Biochemist: Here are the two sequences.

The target, a STAS/SEC14 domain-containing protein from Sphingomonas: MIAPTYFIEPDAANEFLRLTLTGDWDVAISQRFAADVARTLREMIGQGARPGHLRTLIDMRRKSLLPQNAAAEFAKMVRPDSPSKRIAMLVSGAIHRLQARRMSGERHQVFGSEEAAMAWLMDPSAPPRVFDMAAASAG

The starting binder, a nanobody numbered sequentially along its chain: EVQLVESGGGLVQTGGSLRLSCTASGSISRFMFMGWYRQVPGTQYELVAGIFSSGRANYEDSVKGRFTISRDNAKNTLYLQMNSLKPEDTGMYYCAGYRRSSGRFSWGQGTQVTVSS

Modelled complex:
């Protein structure tokens, strides 16, 4: 059994965020992870990273399947209103890919290979998001 | 630990050309992705051109047709040929590589490119 943990590795100047998720998570670690990512994103923006321009790699190759409650907390992070223009989810195993597909959208893709994920993420022509947070703040 | 060192920057007039080099202290075949980034002081780094271990290259729209990225594995060197330079291309150019083994980027110190009118 791999101990549940995560690593959050920002590179604000590069507008790149790497998240490594390991082990079997309960709701508590899922909530801590979501809070830590939200704080990291705010810090990156405070350092000059542009909302809607981030490239995010989520390495889930050593992650067990998410329980239902933990999946909801994780889903908040990959929502379309996040500051990431592209989010690549790196997974292993067919069952894990099926779970990740339920979370996939136009800006979120699932990959079985780190090279494929990076090829998709590091496309210089990928358009940024322009209107991430304006609707939520309504004024 | 692989070190990256850029060279070839300088002052050039609009319409001119420069060739940037990025030499690695170790094998560049260890990088899944290598790229050239540029920064105007006070701004963020912009990925200008990238090349993968497969040889596939991608470019920012504003440099397509003018810039060419290439790599020479035998010399452990990444190149950026910059033609038809414009004042908007002025900036500090950085070489970066995404290392398979660590999942992290290695960065050079940068080389200045200044394009005068």
């Amino acid at each position: 059994m791999i101990a549940p943990t995560y690593f959050i590795e920002p590179d604000a100047a590069n507008e790149f965020l790497r998240l490594t998720l390991t082990g079997d998570w309960d709701v508590a670690i899922s909530q801590r992870f979501a809070a830590d990512v939200a704080r990291t994103l705010r810090e990156m923006i405070g350092q000059g990273a542009r909302p809607g321009h981030l490239r995010t790699l989520i390495d889930m190759r050593r992650k067990s399947l998410l329980p239902q409650n933990a999946a909801a907390e994780f889903a908040k992070m990959v929502r379309p209103d996040s500051p990431s223009k592209r989010i690549a989810m790196l997974v292993s195993g067919a069952i894990h890919r099926l779970q990740a597909r339920r979370m996939s959208g136009e800006r979120h893709q699932v990959f079985g290979s780190e090279e494929a994920a990076m090829a998709w993420l590091m496309d210089p022509s990928a358009p940024p998001r322009v209107f991430d947070m304006a609707a939520a703040s309504a004024g | 630990e692989v070190q990256l060192v850029e060279s070839g920057g300088g002052l050039v007039q609009t319409g001119g050309s420069l060739r940037l080099s990025c030499t690695a202290s170790g094998s560049i075949s260890r990088f899944m992705f290598m790229g050239w980034y540029r920064q105007v002081p006070g701004t963020q780094y912009e990925l200008v051109a990238g090349i993968f271990s497969s040889g596939r290259a991608n470019y920012e729209d504003s440099v397509k047709g003018r810039f060419t990225i290439s790599r020479d594995n035998a010399k452990n060197t990444l190149y950026l040929q910059m033609n038809s330079l414009k004042p908007e291309d002025t900036g500090m150019y950085y070489c970066a590589g995404y290392r398979r083994s660590s999942g992290r980027f290695s960065w050079g110190q940068g080389t200045q490119v200044t394009v005068s009118s």

Where do they meet?

Structural biologist: On the target's helical stretch from Glu114 to Met122, the loop after it, and a neighbouring patch including Asn14, Phe16 and Arg18. Every structure and effect here is computed from a model of the interface, and none is measured.

Biochemist: Taking the starting binder as the reference, does tryptophan in place of Phe52, in CDR2, give the target a stronger partner?

Structural biologist: No, a weaker one is predicted. The larger ring keeps target Met118 and Ala119 and reaches Met122, but binder Glu46 loses its salt bridge to target Arg50. The bulk may shift the whole nanobody.

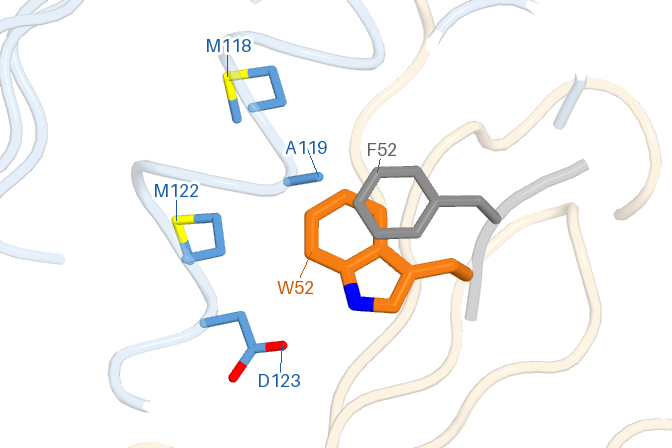
Tryptophan in place of Phe52 near Met118 and Ala119, with the old side chain gray, the new one orange and target residues blue. Throughout, dashed lines are the polar contacts of just the one model drawn; the text counts only contacts that most of the models share.

Biochemist: Does lysine in place of Tyr59, also in CDR2, reduce affinity?

Structural biologist: Yes, predicted affinity falls, and the mutant has no reliable placement. The tyrosine only grazes target Pro124 and Ser125, so contacts don't explain this.

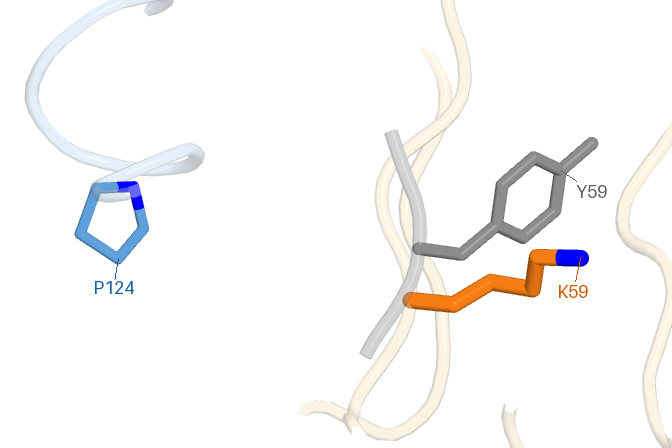
Lysine in place of Tyr59, near target Pro124.

Biochemist: Would a mutant with valine in place of Phe52 beat the reference?

Structural biologist: Most likely, by the prediction, and it becomes the reference. Valine keeps target Ala119 and gives up Met118, while binder Tyr98 gains target Phe16. A compact hydrophobic group probably fits against this helix more easily than a ring.

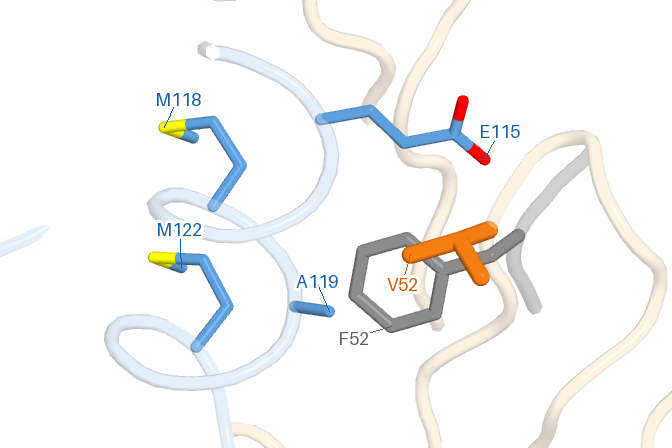
Valine in place of Phe52, near target Met118 and Ala119.

Biochemist: Is it an upgrade to combine histidine in place of Phe33, threonine in place of Ser53 and isoleucine in place of Tyr98, one per CDR?

Structural biologist: No, it's a large predicted downgrade, with no dependable pose. In the reference, Phe33 rests on target Met122, Ser53 hydrogen-bonds to Glu115, and Tyr98 to Arg18 and Glu114. No single swap can be blamed.

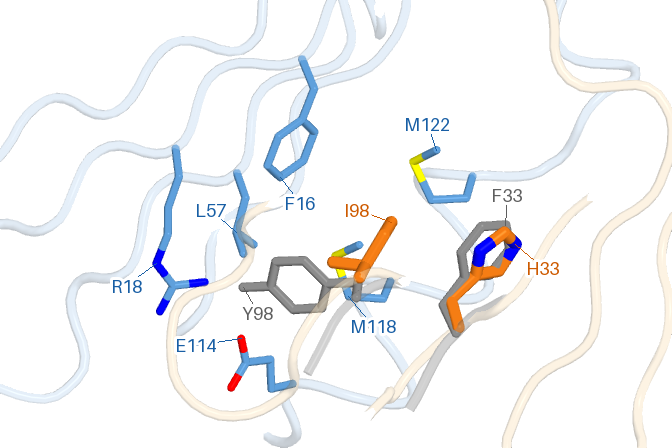
Isoleucine in place of Tyr98 and histidine in place of Phe33, overlaid on the reference pose near target Arg18, Glu114 and Met122.

Biochemist: Does histidine in place of Phe105, in CDR3, make a stronger partner?

Structural biologist: No, a far weaker one in the model, which can't place it confidently. Phenylalanine lies against target Asn14, Phe16, Met118 and Met122, a mostly greasy patch that probably suits a polar ring poorly.

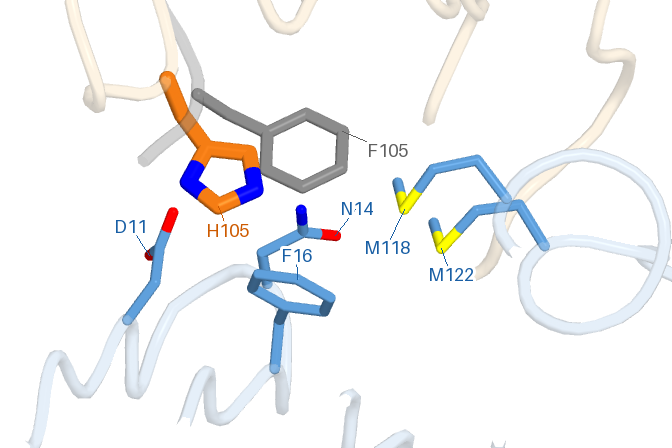
Histidine in place of Phe105, overlaid on the reference pose near target Phe16, Met118 and Met122.

Biochemist: Does tyrosine in place of Arg100, in CDR3, lower affinity?

Structural biologist: Yes, predicted affinity drops sharply. Both side chains merely brush target Glu114, so contacts say little. Losing a positive charge near that glutamate might matter.

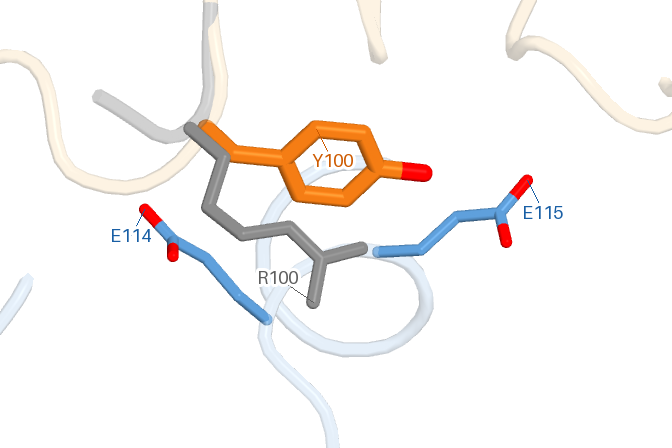
Tyrosine in place of Arg100, near target Glu114 and Glu115.

Biochemist: If built, would phenylalanine in place of Tyr98 outdo the reference?

Structural biologist: Probably not; it's predicted to fall far short. The ring still lies against target Phe16 and Met118, but the hydrogen bonds to Arg18 and Glu114 vanish. The hydroxyl seems valuable where a greasy patch meets charged residues.

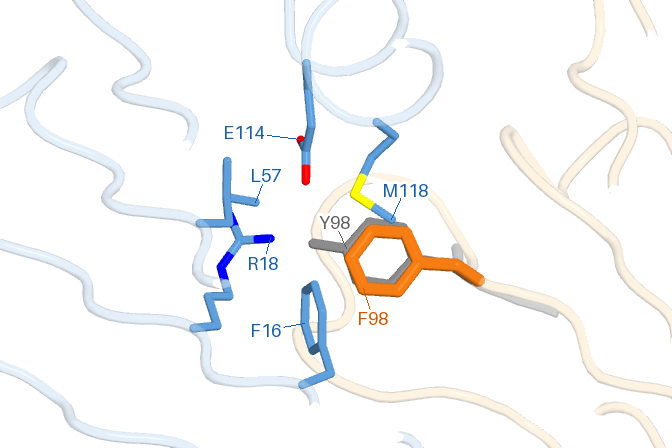
Phenylalanine in place of Tyr98, near target Phe16, Arg18 and Glu114.

Biochemist: Is methionine in place of Phe105 an upgrade?

Structural biologist: No, it's a steep computed downgrade. Methionine keeps target Asn14 and Met122 and makes a backbone hydrogen bond to Asp11, but loses Phe16 and Met118. Binder Tyr37 also lets go of Asn14. A flexible hydrophobic chain apparently can't replace the flat ring.

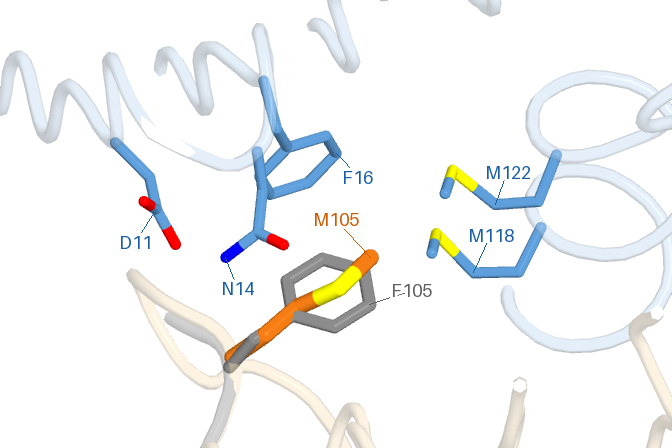
Methionine in place of Phe105, near target Asn14, Phe16 and Met122.

Biochemist: Does leucine in place of Met32, in CDR1, give the target a stronger partner?

Structural biologist: Yes, a stronger one is predicted, and it becomes the reference. Methionine touches only target Glu114 at this stage; leucine adds Glu115, perhaps fitting better against the glutamates' carbon stems. Binder Ser101 also gains a hydrogen bond to target Arg61.

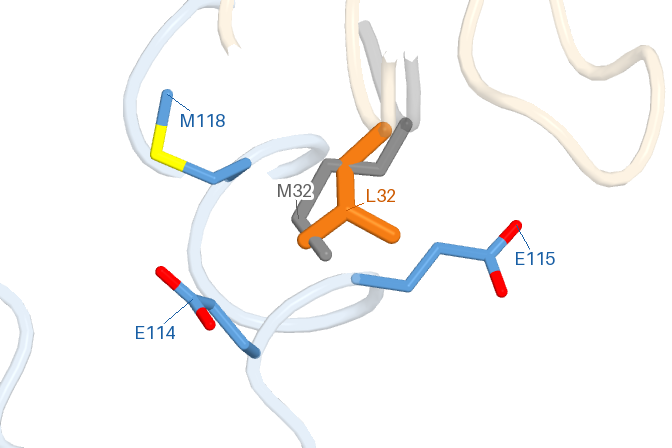
Leucine in place of Met32, near target Glu114 and Glu115.

Biochemist: Does affinity suffer with isoleucine in place of Phe33, alanine in place of Val52 and glycine in place of Ser102?

Structural biologist: Yes, heavily, in the prediction. Position 33 trades target Met122 for Met118, position 52 loses its packing against Glu115 and Ala119, and position 102, in CDR3, loses a backbone hydrogen bond to Arg18. All three shrink, plausibly loosening the fit, but their shares are unknown.

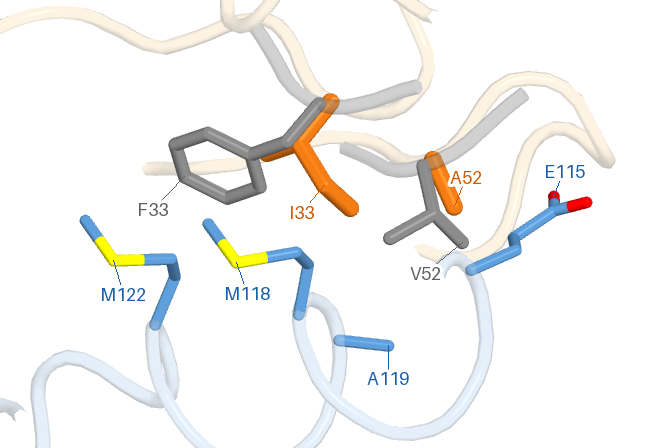
Isoleucine in place of Phe33 and alanine in place of Val52, near target Glu115, Ala119 and Met122.

Biochemist: Would arginine in place of Ser53, glutamate in place of Ser102 and lysine in place of Gly103 together beat the reference?

Structural biologist: Probably not; they're predicted to be even, so the reference stays. Arg53 turns a hydrogen bond with target Glu115 into a salt bridge. However, Glu102 loses the backbone bond to target Arg18, and Lys103 puts a like charge beside that arginine. Gains and losses may cancel.

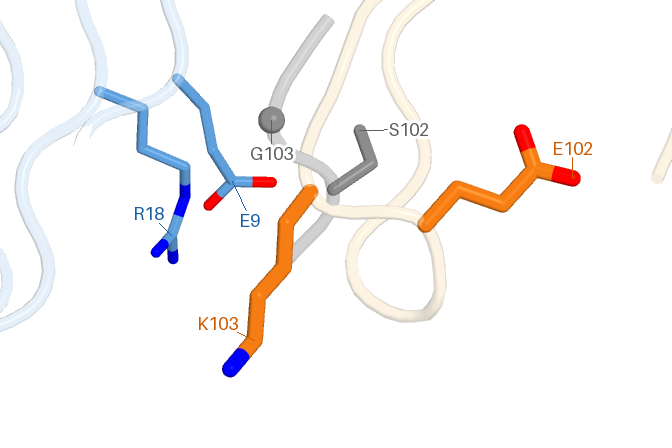
Lysine in place of Gly103 and glutamate in place of Ser102, near target Glu9 and Arg18.

Biochemist: Is leucine in place of Arg100 an upgrade?

Structural biologist: No, it's a major predicted downgrade, without a trustworthy pose. Arginine's light touch on target Glu114 doesn't explain that, although both uncharged replacements fare badly, which hints at electrostatics.

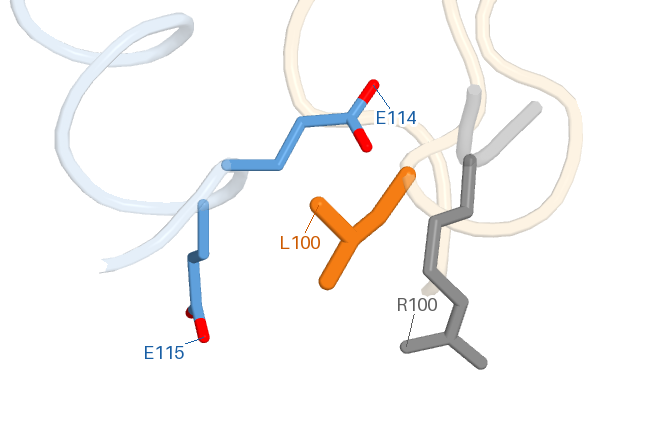
Leucine in place of Arg100, near target Glu114 and Glu115.

Biochemist: Does isoleucine in place of Phe105 make a stronger partner?

Structural biologist: No, the model gives a weaker one. Isoleucine keeps target Asn14, Phe16 and the backbone bond to Asp11 that phenylalanine now makes, but misses Met122. Binder Tyr37 again loses Asn14. Spanning Phe16 and Met122 seems to take the phenyl ring.

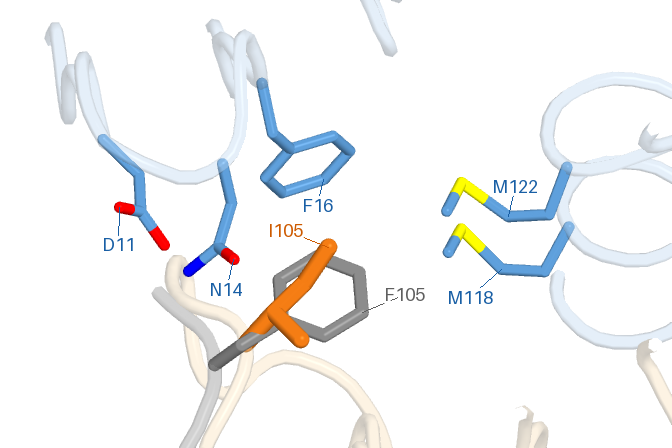
Isoleucine in place of Phe105, near target Asn14, Phe16 and Met122.

Biochemist: Does affinity fall with tryptophan in place of Phe33, isoleucine in place of Asn58 and alanine in place of Gly103?

Structural biologist: No, predicted affinity rises, and this becomes the reference. Trp33 covers target Met118 as well as Met122. Ile58, in CDR2, settles against Met122 and Asp123, and Ala103 against Glu9, where their predecessors hardly made contact. The added nonpolar surface probably outweighs the hydrogen bonds that binder Tyr37 and Gln44 lose, though no swap earns the credit alone.

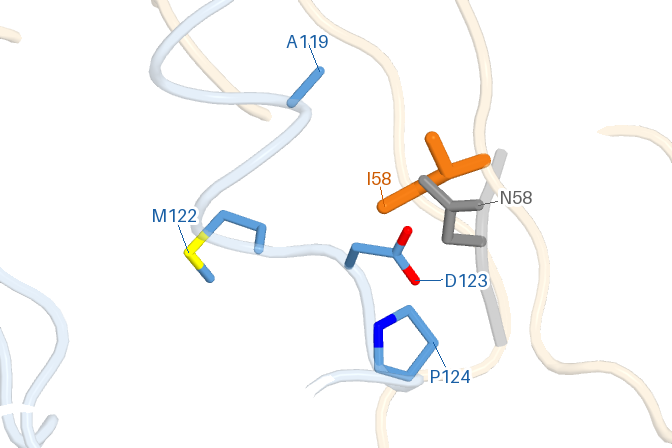
Isoleucine in place of Asn58, near target Met122 and Asp123.

Biochemist: Would isoleucine in place of Leu32, glycine in place of Val52 and glycine in place of Ala103 together outdo the reference?

Structural biologist: Probably not; the prediction falls far short. Of target Glu114, Glu115 and Met118, position 32 keeps only the first. Gly52 gives up valine's packing on Glu115, Met118 and Ala119, and Gly103 only skims Glu9. New hydrogen bonds elsewhere apparently can't offset the combined loss.

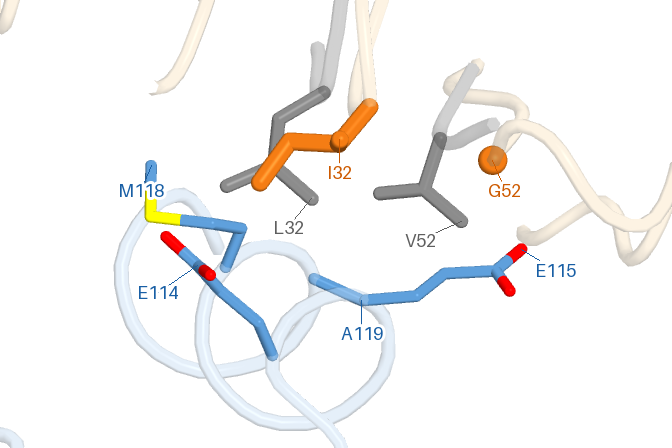
Isoleucine in place of Leu32 and glycine in place of Val52, near target Glu114, Glu115, Met118 and Ala119.

Biochemist: Is it an upgrade to have glutamine in place of Trp33, isoleucine in place of Arg100 and tyrosine in place of Phe105?

Structural biologist: No, it's a severe predicted downgrade, and the pose is uncertain. The swaps remove the ring covering both target methionines, remove the salt bridge Arg100 now makes with target Glu114, and add a hydroxyl at the greasy patch. Any could contribute.

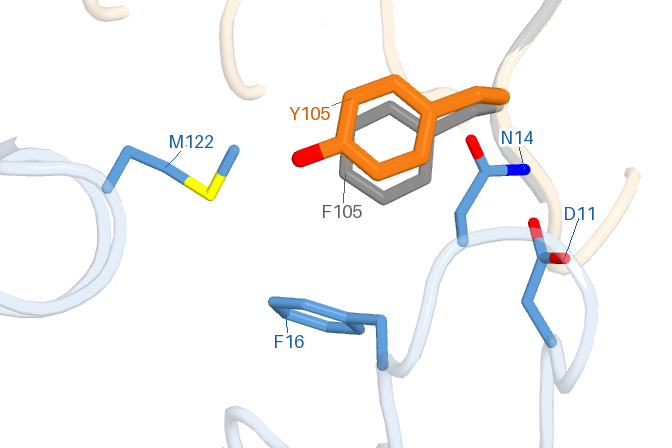
Tyrosine in place of Phe105, overlaid on the reference pose near target Asn14, Phe16 and Met122.

Biochemist: Which design is best overall?

Structural biologist: The one carrying Leu32, Trp33, Val52, Ile58 and Ala103. It's predicted to bind far better than the start, with a confidently modelled interface.

Its sequence: EVQLVESGGGLVQTGGSLRLSCTASGSISRFLWMGWYRQVPGTQYELVAGIVSSGRAIYEDSVKGRFTISRDNAKNTLYLQMNSLKPEDTGMYYCAGYRRSSARFSWGQGTQVTVSS

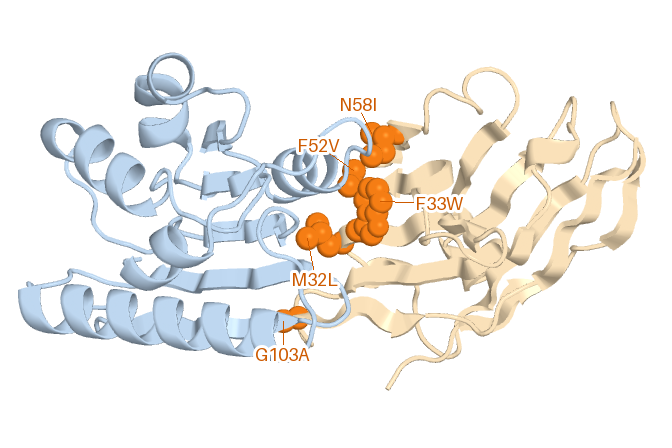
The whole final complex, with the target pale blue, the binder pale orange and side chains that differ from the start as orange spheres.

Biochemist: So what does this target want from a binder?

Structural biologist: The predictions favor hydrophobic cover over target Phe16, Met118 and Met122. On the binder, that means phenylalanine at 105, compact valine at 52 and leucine at 32, with Trp33, Ile58 and Ala103 supported as a set. At the charged rim, they favor Arg100 beside target Glu114, and tyrosine at 98, although its hydrogen bonds don't persist in the final model. Ser53 supplies a hydrogen bond to target Glu115.

They argue against big rings at 52, histidine or aliphatic chains at 105, uncharged swaps at 100, lysine at 59, and combinations that trim away side chains lying against the target's helix.